Client: The target is a type II toxin-antitoxin system RelE/ParE family toxin from Actinomycetes.

Target sequence: MSDRYDLLVARPARRALTQELPIKIAMAVWELLDGALRNDPYRVGKPLRDPFVGQWVARRSSYRVRYRIDEDKHAVVVLDVRARADAYHPRRA

Starting nanobody, numbered sequentially along the chain: DVQLVESGGGLVQPGGSLRLSCAASESISGILFLAWYRQGPGEQRELVAVIADSGKTDYADSVKGRFTISRDNAKNMVYLLMSNLRPEDTAVYYCNRVFGSPWGQGTQVTVSS

Predicted starting complex, target first:
């Protein structure tokens, strides 16, 4: 069994979670980050290609999370968090 | 894990007010989301109010306009100011990190004439 990954949240992602996102979405994101993402970051998302090689994305119905996995530090670094299509308050195109 | 101890509950008449307190065993300044929950007899625990470390808040519809959550990072305290209390607010109230454990003992609030 592997230990859980440490969770590091970059400043833009922390700002999104605590200030920019609707709190209900932010809480759902936090559940993913502190749960499944720390347990198995390779399973919860998909790797990105050029120009973002080395980064990953996890998508859910109301949000997406961009992250990278630092195996040297046994940590997941959350780079960006965004709501999807204004899931709480839909916007017109 | 941060230990959180609730206090301030009691018996109050409908329309009355109470302030609940939650004392943390260590600094809360880095905790992203702190919340109050409540559990009535035979019911599941429900979220009542949440506060982010930015100060942003949200409330359950049933308590909006009547309850106010606040946090004092310097004192390691979270508060719930309850006003215009109703019998349906009767419950054990719990403070915790959002998706945190363990749960404290809670503090009983009873609203009765």
């Amino acid at each position: 069994m592997s230990d859980r990954y440490d969770l590091l949240v970059a400043r833009p992602a922390r700002r999104a979670l605590t200030q920019e996102l609707p709190i209900k979405i932010a809480m759902a994101v936090w559940e993913l980050l502190d749960g499944a993402l720390r347990n198995d970051p390779y399973r919860v998302g998909k790797p990105l290609r050029d120009p973002f090689v080395g980064q990953w994305v996890a998508r859910r119905s109301s949000y997406r999370v961009r992250y990278r996995i630092d195996e040297d530090k046994h940590a997941v670094v959350v780079l960006d968090v965004r709501a999807r299509a204004d899931a709480y308050h839909p916007r017109r195109a | 894990d941060v230990q959180l101890v609730e206090s301030g509950g009691g018996l109050v008449q409908p329309g009355g007010s109470l302030r609940l307190s939650c004392a943390a065993s260590e600094s809360i300044s880095g905790i992203l989301f702190l919340a109050w929950y409540r559990q009535g007899p035979g019911e599941q625990r429900e979220l009542v109010a949440v506060i982010a470390d930015s100060g942003k808040t949200d409330y359950a519809d049933s308590v909006k306009g009547r309850f106010t959550i606040s946090r004092d990072n310097a004192k390691n305290m979270v508060y719930l100011l309850m006003s215009n209390l109703r019998p349906e607010d009767t419950a054990v109230y719990y403070c915790n990190r959002v998706f945190g454990s363990p749960w404290g003992q809670g503090t009983q609030v009873t609203v009765s004439s």

Consultant: All structures and changes in binding here are computed predictions, unconfirmed by measurement.

Client: The binder's Val50, in CDR2, rests against target Ile23 and Met27. Which is predicted to bind more strongly, V50F or the starting design?

Consultant: The starting design, so it remains the parent. Phe50 reaches the same two residues, but binder Phe33 loses contact with target Ala26. The larger ring probably crowds this hydrophobic patch.

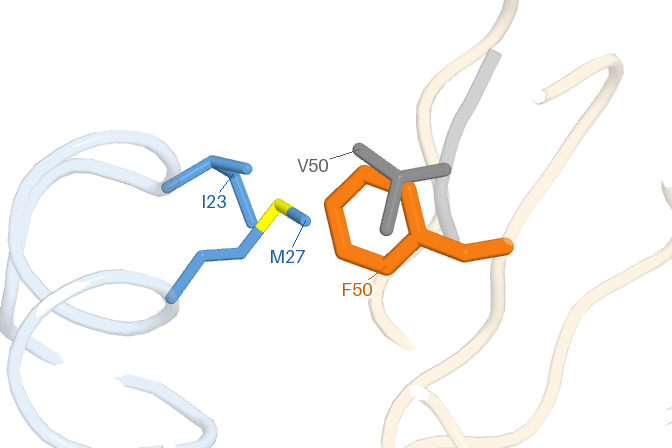
V50F beside target Ile23 and Met27, with the old side chain gray, the new one orange and target residues blue. Throughout, dashed lines are the polar contacts of just the one model drawn; only those that persist from model to model count as bonds in the text.

Client: Binder Phe33 in CDR1 touches target Ala26 and Trp30, and binder Asp58 in CDR2 touches target Ile23. Is F33V+D58H worse at binding than the parent?

Consultant: Yes, it is predicted to be far worse, and no reliable bound arrangement emerges. Valine may leave a gap where the ring sits, but the two mutations' effects can't be separated.

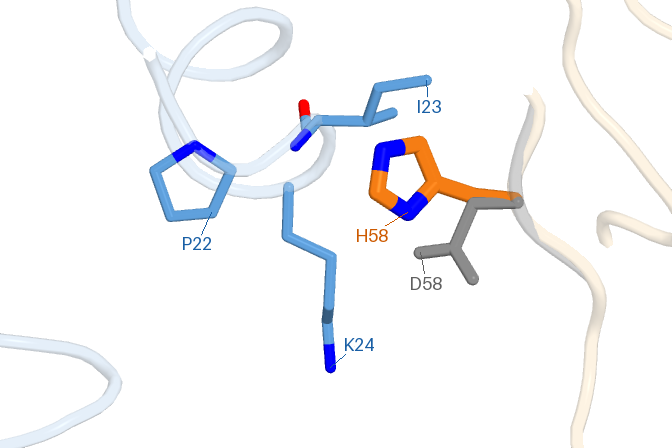
D58H overlaid on the parent's pose, with target Pro22, Ile23 and Lys24.

Client: F33L+D53F changes that same ring along with CDR2's Asp53, which forms a salt bridge with target Arg14 and touches Thr18. What's the likely effect?

Consultant: Likely a large loss in binding, with no dependable model of the complex. Removing either the aromatic ring or the charge pair could be responsible.

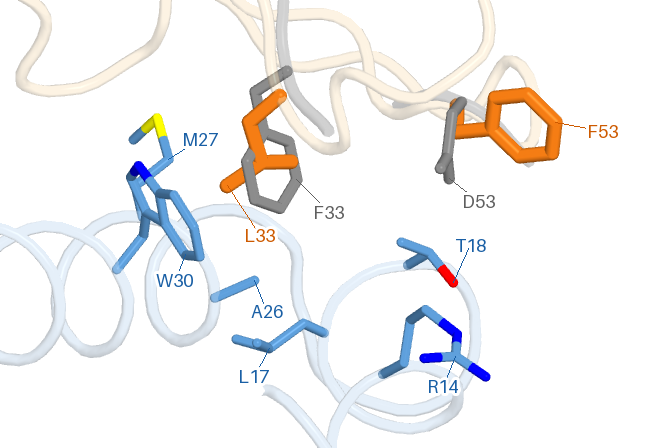
F33L+D53F with target Arg14, Leu17, Thr18, Ala26, Met27 and Trp30.

Client: Leu32 in CDR1 lies against target Arg14, Thr18 and Trp30. True or false: L32E would cost some binding.

Consultant: True, the predicted loss is large, and the variant can't be placed with confidence. Even with target Arg14 nearby, burying a carboxylate in place of a hydrophobic side chain is probably costly.

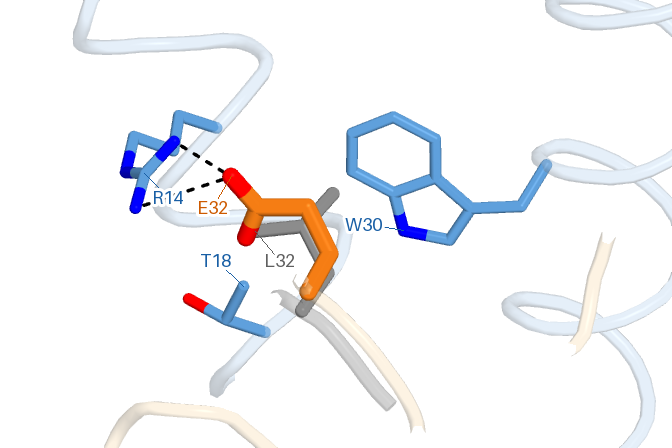
L32E with target Arg14, Thr18 and Trp30.

Client: D58R replaces the binder aspartate next to target Ile23. How does it rank against the parent?

Consultant: The parent is predicted to bind far more strongly. The variant's placement is uncertain, though repulsion from nearby target Lys24 is a plausible cause.

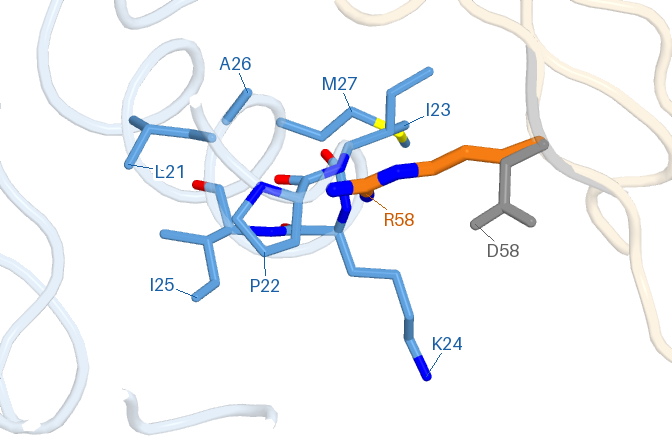
D58R overlaid on the parent's pose, with target Leu21 through Met27.

Client: Thr57 in CDR2 only grazes target Ile23, while Val98 in CDR3 sits against target Met27. Is T57A+V98S worse than the parent?

Consultant: No, it is predicted to bind better and becomes the new parent. Ala57 stays marginal, while Ser98 hydrogen-bonds to target Asp34. Binder Phe33 gains target Met27, and binder Arg97 gains a backbone hydrogen bond with target Trp30, although it also nears the positive target Arg38. Binder Phe99 stops packing against target Glu31. The hydroxyl may help reseat CDR3, but this pair alone can't assign credit.

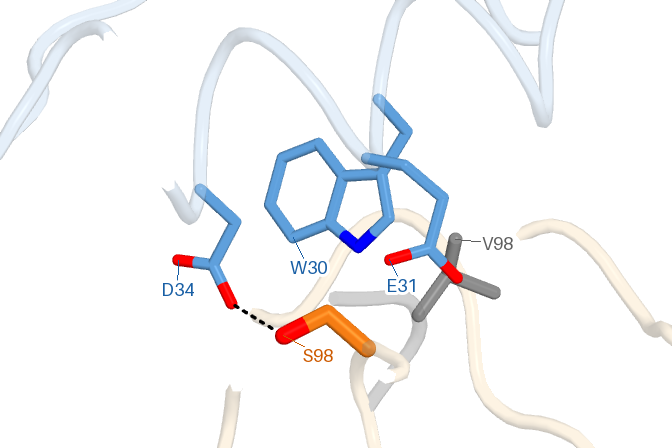
V98S, with the old binder overlaid on the new pose, beside target Trp30, Glu31 and Asp34.

Client: Gly30 in CDR1 has no consistent contact with the target. What's the likely effect of G30D?

Consultant: Likely a gain in binding, and the mutation is carried forward. Asp30 forms a salt bridge with target Arg14, which also gains a backbone hydrogen bond with binder Ser29. Elsewhere, binder Asp1 pairs with target Arg38. The added acid probably anchors CDR1 to the positive Arg14.

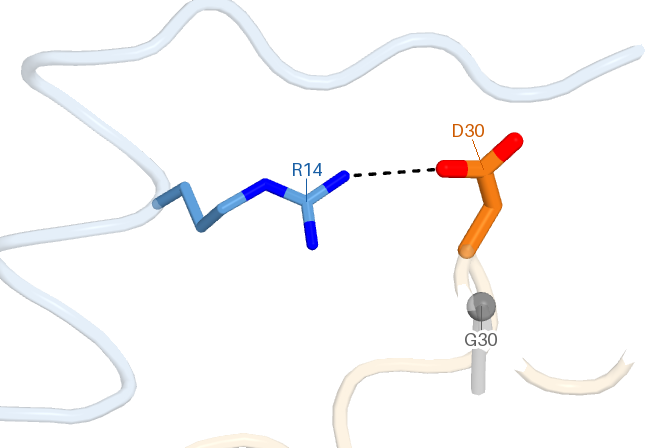
G30D with target Arg14.

Client: Lys56 in CDR2 hydrogen-bonds to the backbone of target Leu21 and touches Ile23. True or false: K56R would cost some binding.

Consultant: False, it gains binding in the prediction and joins the parent. Arg56 hydrogen-bonds to the target backbone at Leu17, Thr18 and Leu21 and lies against Gln19 and Ile23, while binder Val50 loses Ile23. The broad guanidinium group likely reaches several carbonyls exposed near the end of a target helix.

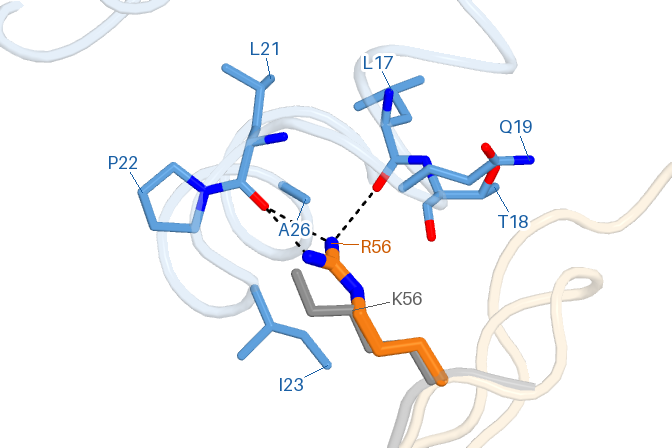
K56R with target Leu17, Thr18, Gln19, Leu21 and Ile23.

Client: Binder Phe33 now touches target Leu17, Ala26, Met27 and Trp30, and binder Ser98 bonds to target Asp34. Does F33M+S98V bind worse than the parent?

Consultant: Yes, far worse by prediction, leaving no trustworthy complex to inspect. It alters a hydrophobic contact and a polar one together, so either could contribute.

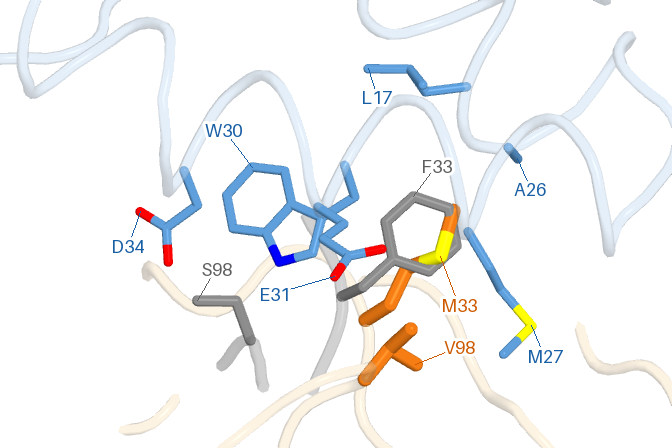
F33M+S98V with target Leu17, Ala26, Met27, Trp30, Glu31 and Asp34.

Client: Take S98V alone, replacing the hydroxyl that meets target Asp34. Which binds more strongly, variant or parent?

Consultant: The parent, by a wide predicted margin. Val98 trades Asp34 for target Met27 and Trp30. Binder Val50 and Phe99 regain some packing, but binder Asp1, Ser29 and Leu32 lose their links to target Arg38, Arg14 and Val9, respectively. The whole binder seems to shift. Since Ala57 is still present, this points to serine as the useful half of T57A+V98S.

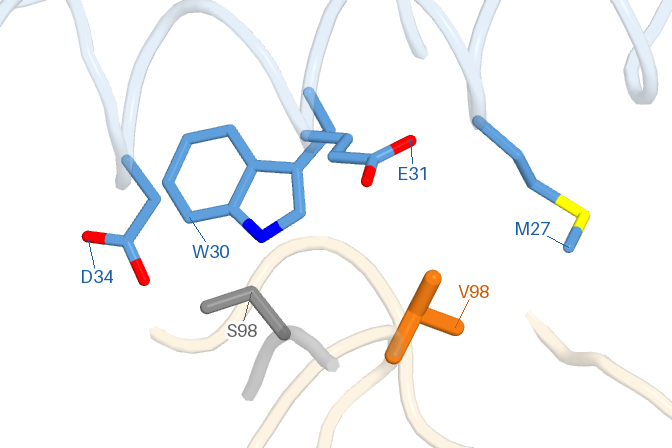
S98V with target Met27, Trp30, Glu31 and Asp34.

Client: Arg97 in CDR3 has a salt bridge with target Asp34 and a backbone hydrogen bond with Trp30, but sits near target Arg38. Is R97Q worse than the parent?

Consultant: Yes, predicted binding is worse. Gln97 keeps the backbone bond, hydrogen-bonds to Asp34 and removes the like-charge pairing. The salt bridge is apparently worth more than relief from that repulsion.

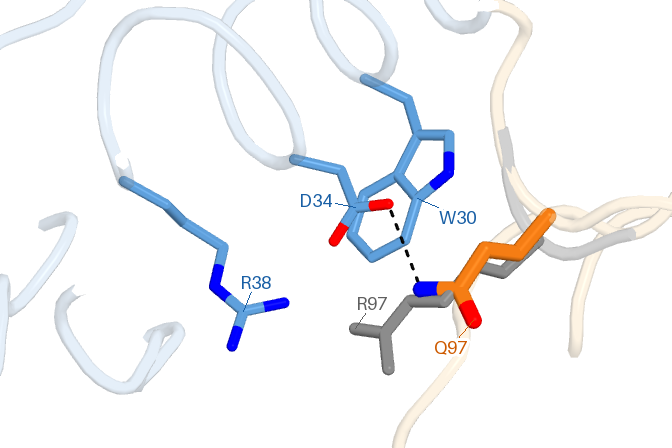
R97Q with target Trp30, Asp34 and Arg38.

Client: What's the likely effect of F33M alone, replacing the ring among target Leu17, Ala26, Met27 and Trp30?

Consultant: Likely a loss in binding, though milder than with S98V added. Met33 keeps all those partners except Leu17. Binder Leu32 also loses target Leu17, and binder Ser29 its bond to target Arg14, while binder Val50 regains target Ile23. A flat, rigid ring probably fills this space better than a flexible chain.

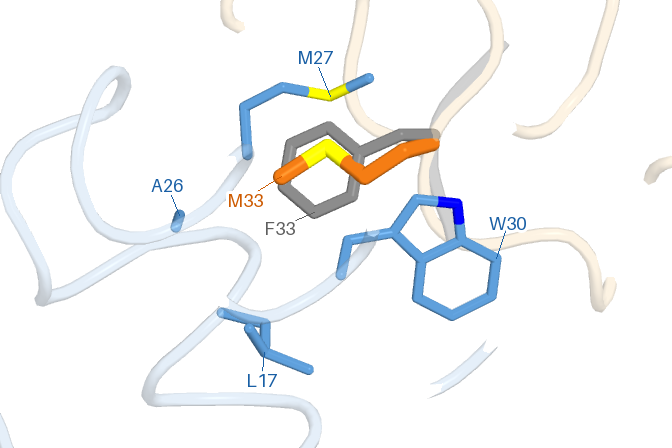
F33M with target Leu17, Ala26, Met27 and Trp30.

Client: S98Q puts a longer polar side chain where the binder's serine bonds to target Asp34. True or false: it would cost some binding.

Consultant: True, a large loss is expected, and no convincing bound position is found. Taken with valine, this suggests the site needs small size as well as hydrogen bonding.

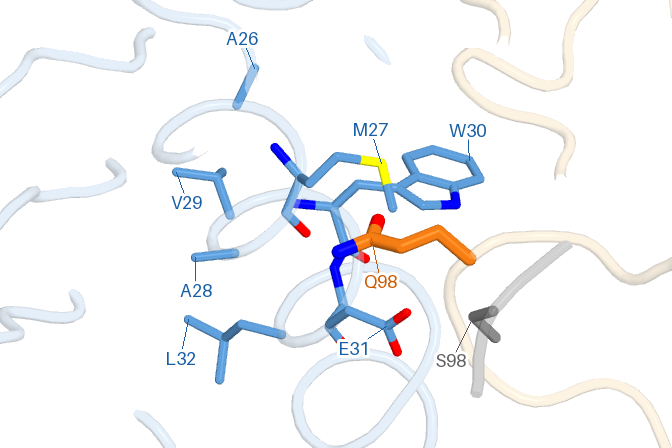
S98Q overlaid on the parent's pose, with target Ala26 through Leu32.

Client: Binder Leu32 now nestles among target Val9, Arg14, Leu17, Thr18 and Trp30. How does L32W rank against the parent?

Consultant: The parent binds more strongly in the prediction. Trp32 keeps those contacts apart from target Leu17, which binder Phe33 loses too. Binder Asp1 and Ser29 let go of target Arg38 and Arg14, although binder Val50 recovers target Ile23. The indole may be too bulky for CDR1 to seat closely.

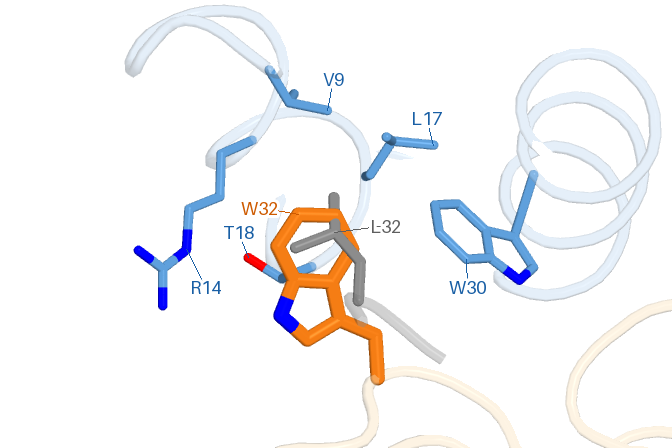
L32W with target Val9, Arg14, Leu17, Thr18 and Trp30.

Client: Ser101 in CDR3 hydrogen-bonds to target Asp34. Is S101D worse at binding than the parent?

Consultant: Yes, it is computed to be worse. The hydrogen bond gives way to neighbouring negative charges, and binder Arg97 no longer packs against Asp34. Repulsion is the likely cause.

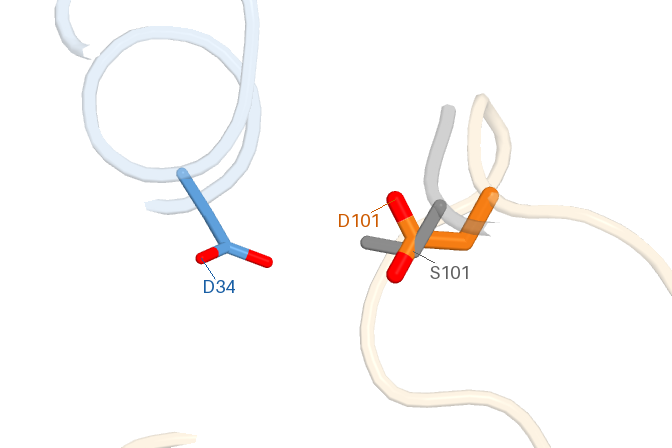
S101D with target Asp34.

Client: Phe99 in CDR3 makes a backbone hydrogen bond with target Glu31. What's the likely effect of F99P?

Consultant: Likely no real change, so the parent stays. Proline has no backbone NH to donate, and it rests against Glu31 instead. That contact may offset the lost bond, and the aromatic ring seems dispensable.

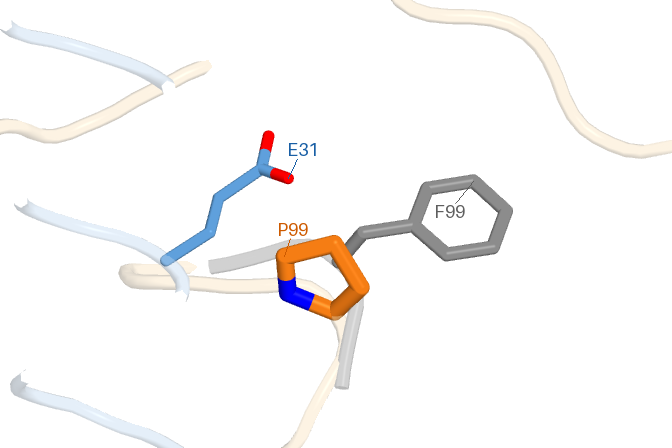
F99P with target Glu31.

Client: Binder Arg56 bonds to the target backbone at Leu17, Thr18 and Leu21 and touches Gln19 and Ile23. True or false: R56T would cost some binding.

Consultant: True, binding is predicted to weaken. Thr56 only brushes target Thr18 and Ile23. It is probably too short for the backbone that lysine reaches and arginine engages more fully.

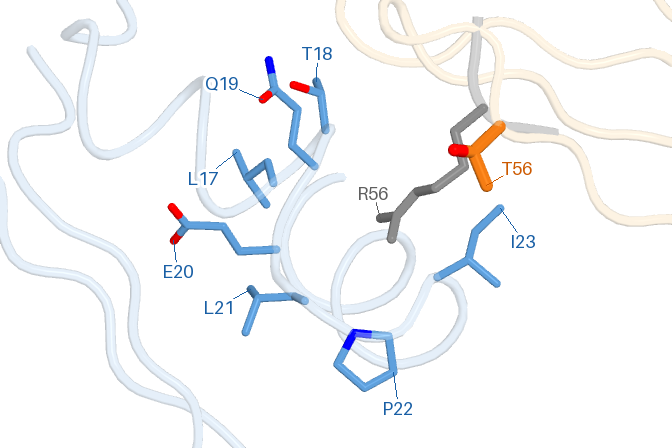
R56T with target Leu17 through Ile23.

Client: Which design comes out best overall?

Consultant: The one carrying G30D+K56R+T57A+V98S. It is predicted to bind far better than the start, and its interface is modelled with confidence.

Final sequence: DVQLVESGGGLVQPGGSLRLSCAASESISDILFLAWYRQGPGEQRELVAVIADSGRADYADSVKGRFTISRDNAKNMVYLLMSNLRPEDTAVYYCNRSFGSPWGQGTQVTVSS

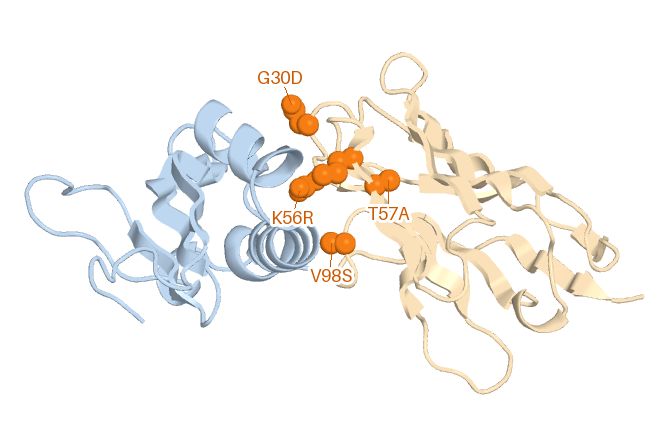
The final complex, with the target pale blue, the binder pale orange and the side chains of G30D+K56R+T57A+V98S as orange spheres.

Client: What does this target want from a binder?

Consultant: The predictions favor a snug hydrophobic centre, with binder Leu32 and Phe33 against target Leu17 and Trp30, and a compact Val50 beside target Met27.

Around it, they favor matched polar groups. Acids at binder positions 30 and 53 pair with target Arg14, and one at 58 pairs with target Lys24, though position 53 is never changed alone. Arginine at 56 grips the target's backbone near the helix end. Target Asp34 is best met by a positive charge at binder position 97 and small hydroxyl side chains at 98 and 101, while position 99 tolerates proline.

They disfavor extra bulk at binder positions 32 and 50, an acid at 32 or 101, and arginine at 58. They also argue against giving up the ring at 33, the long reach at 56, the charge at 97 or the serine at 98.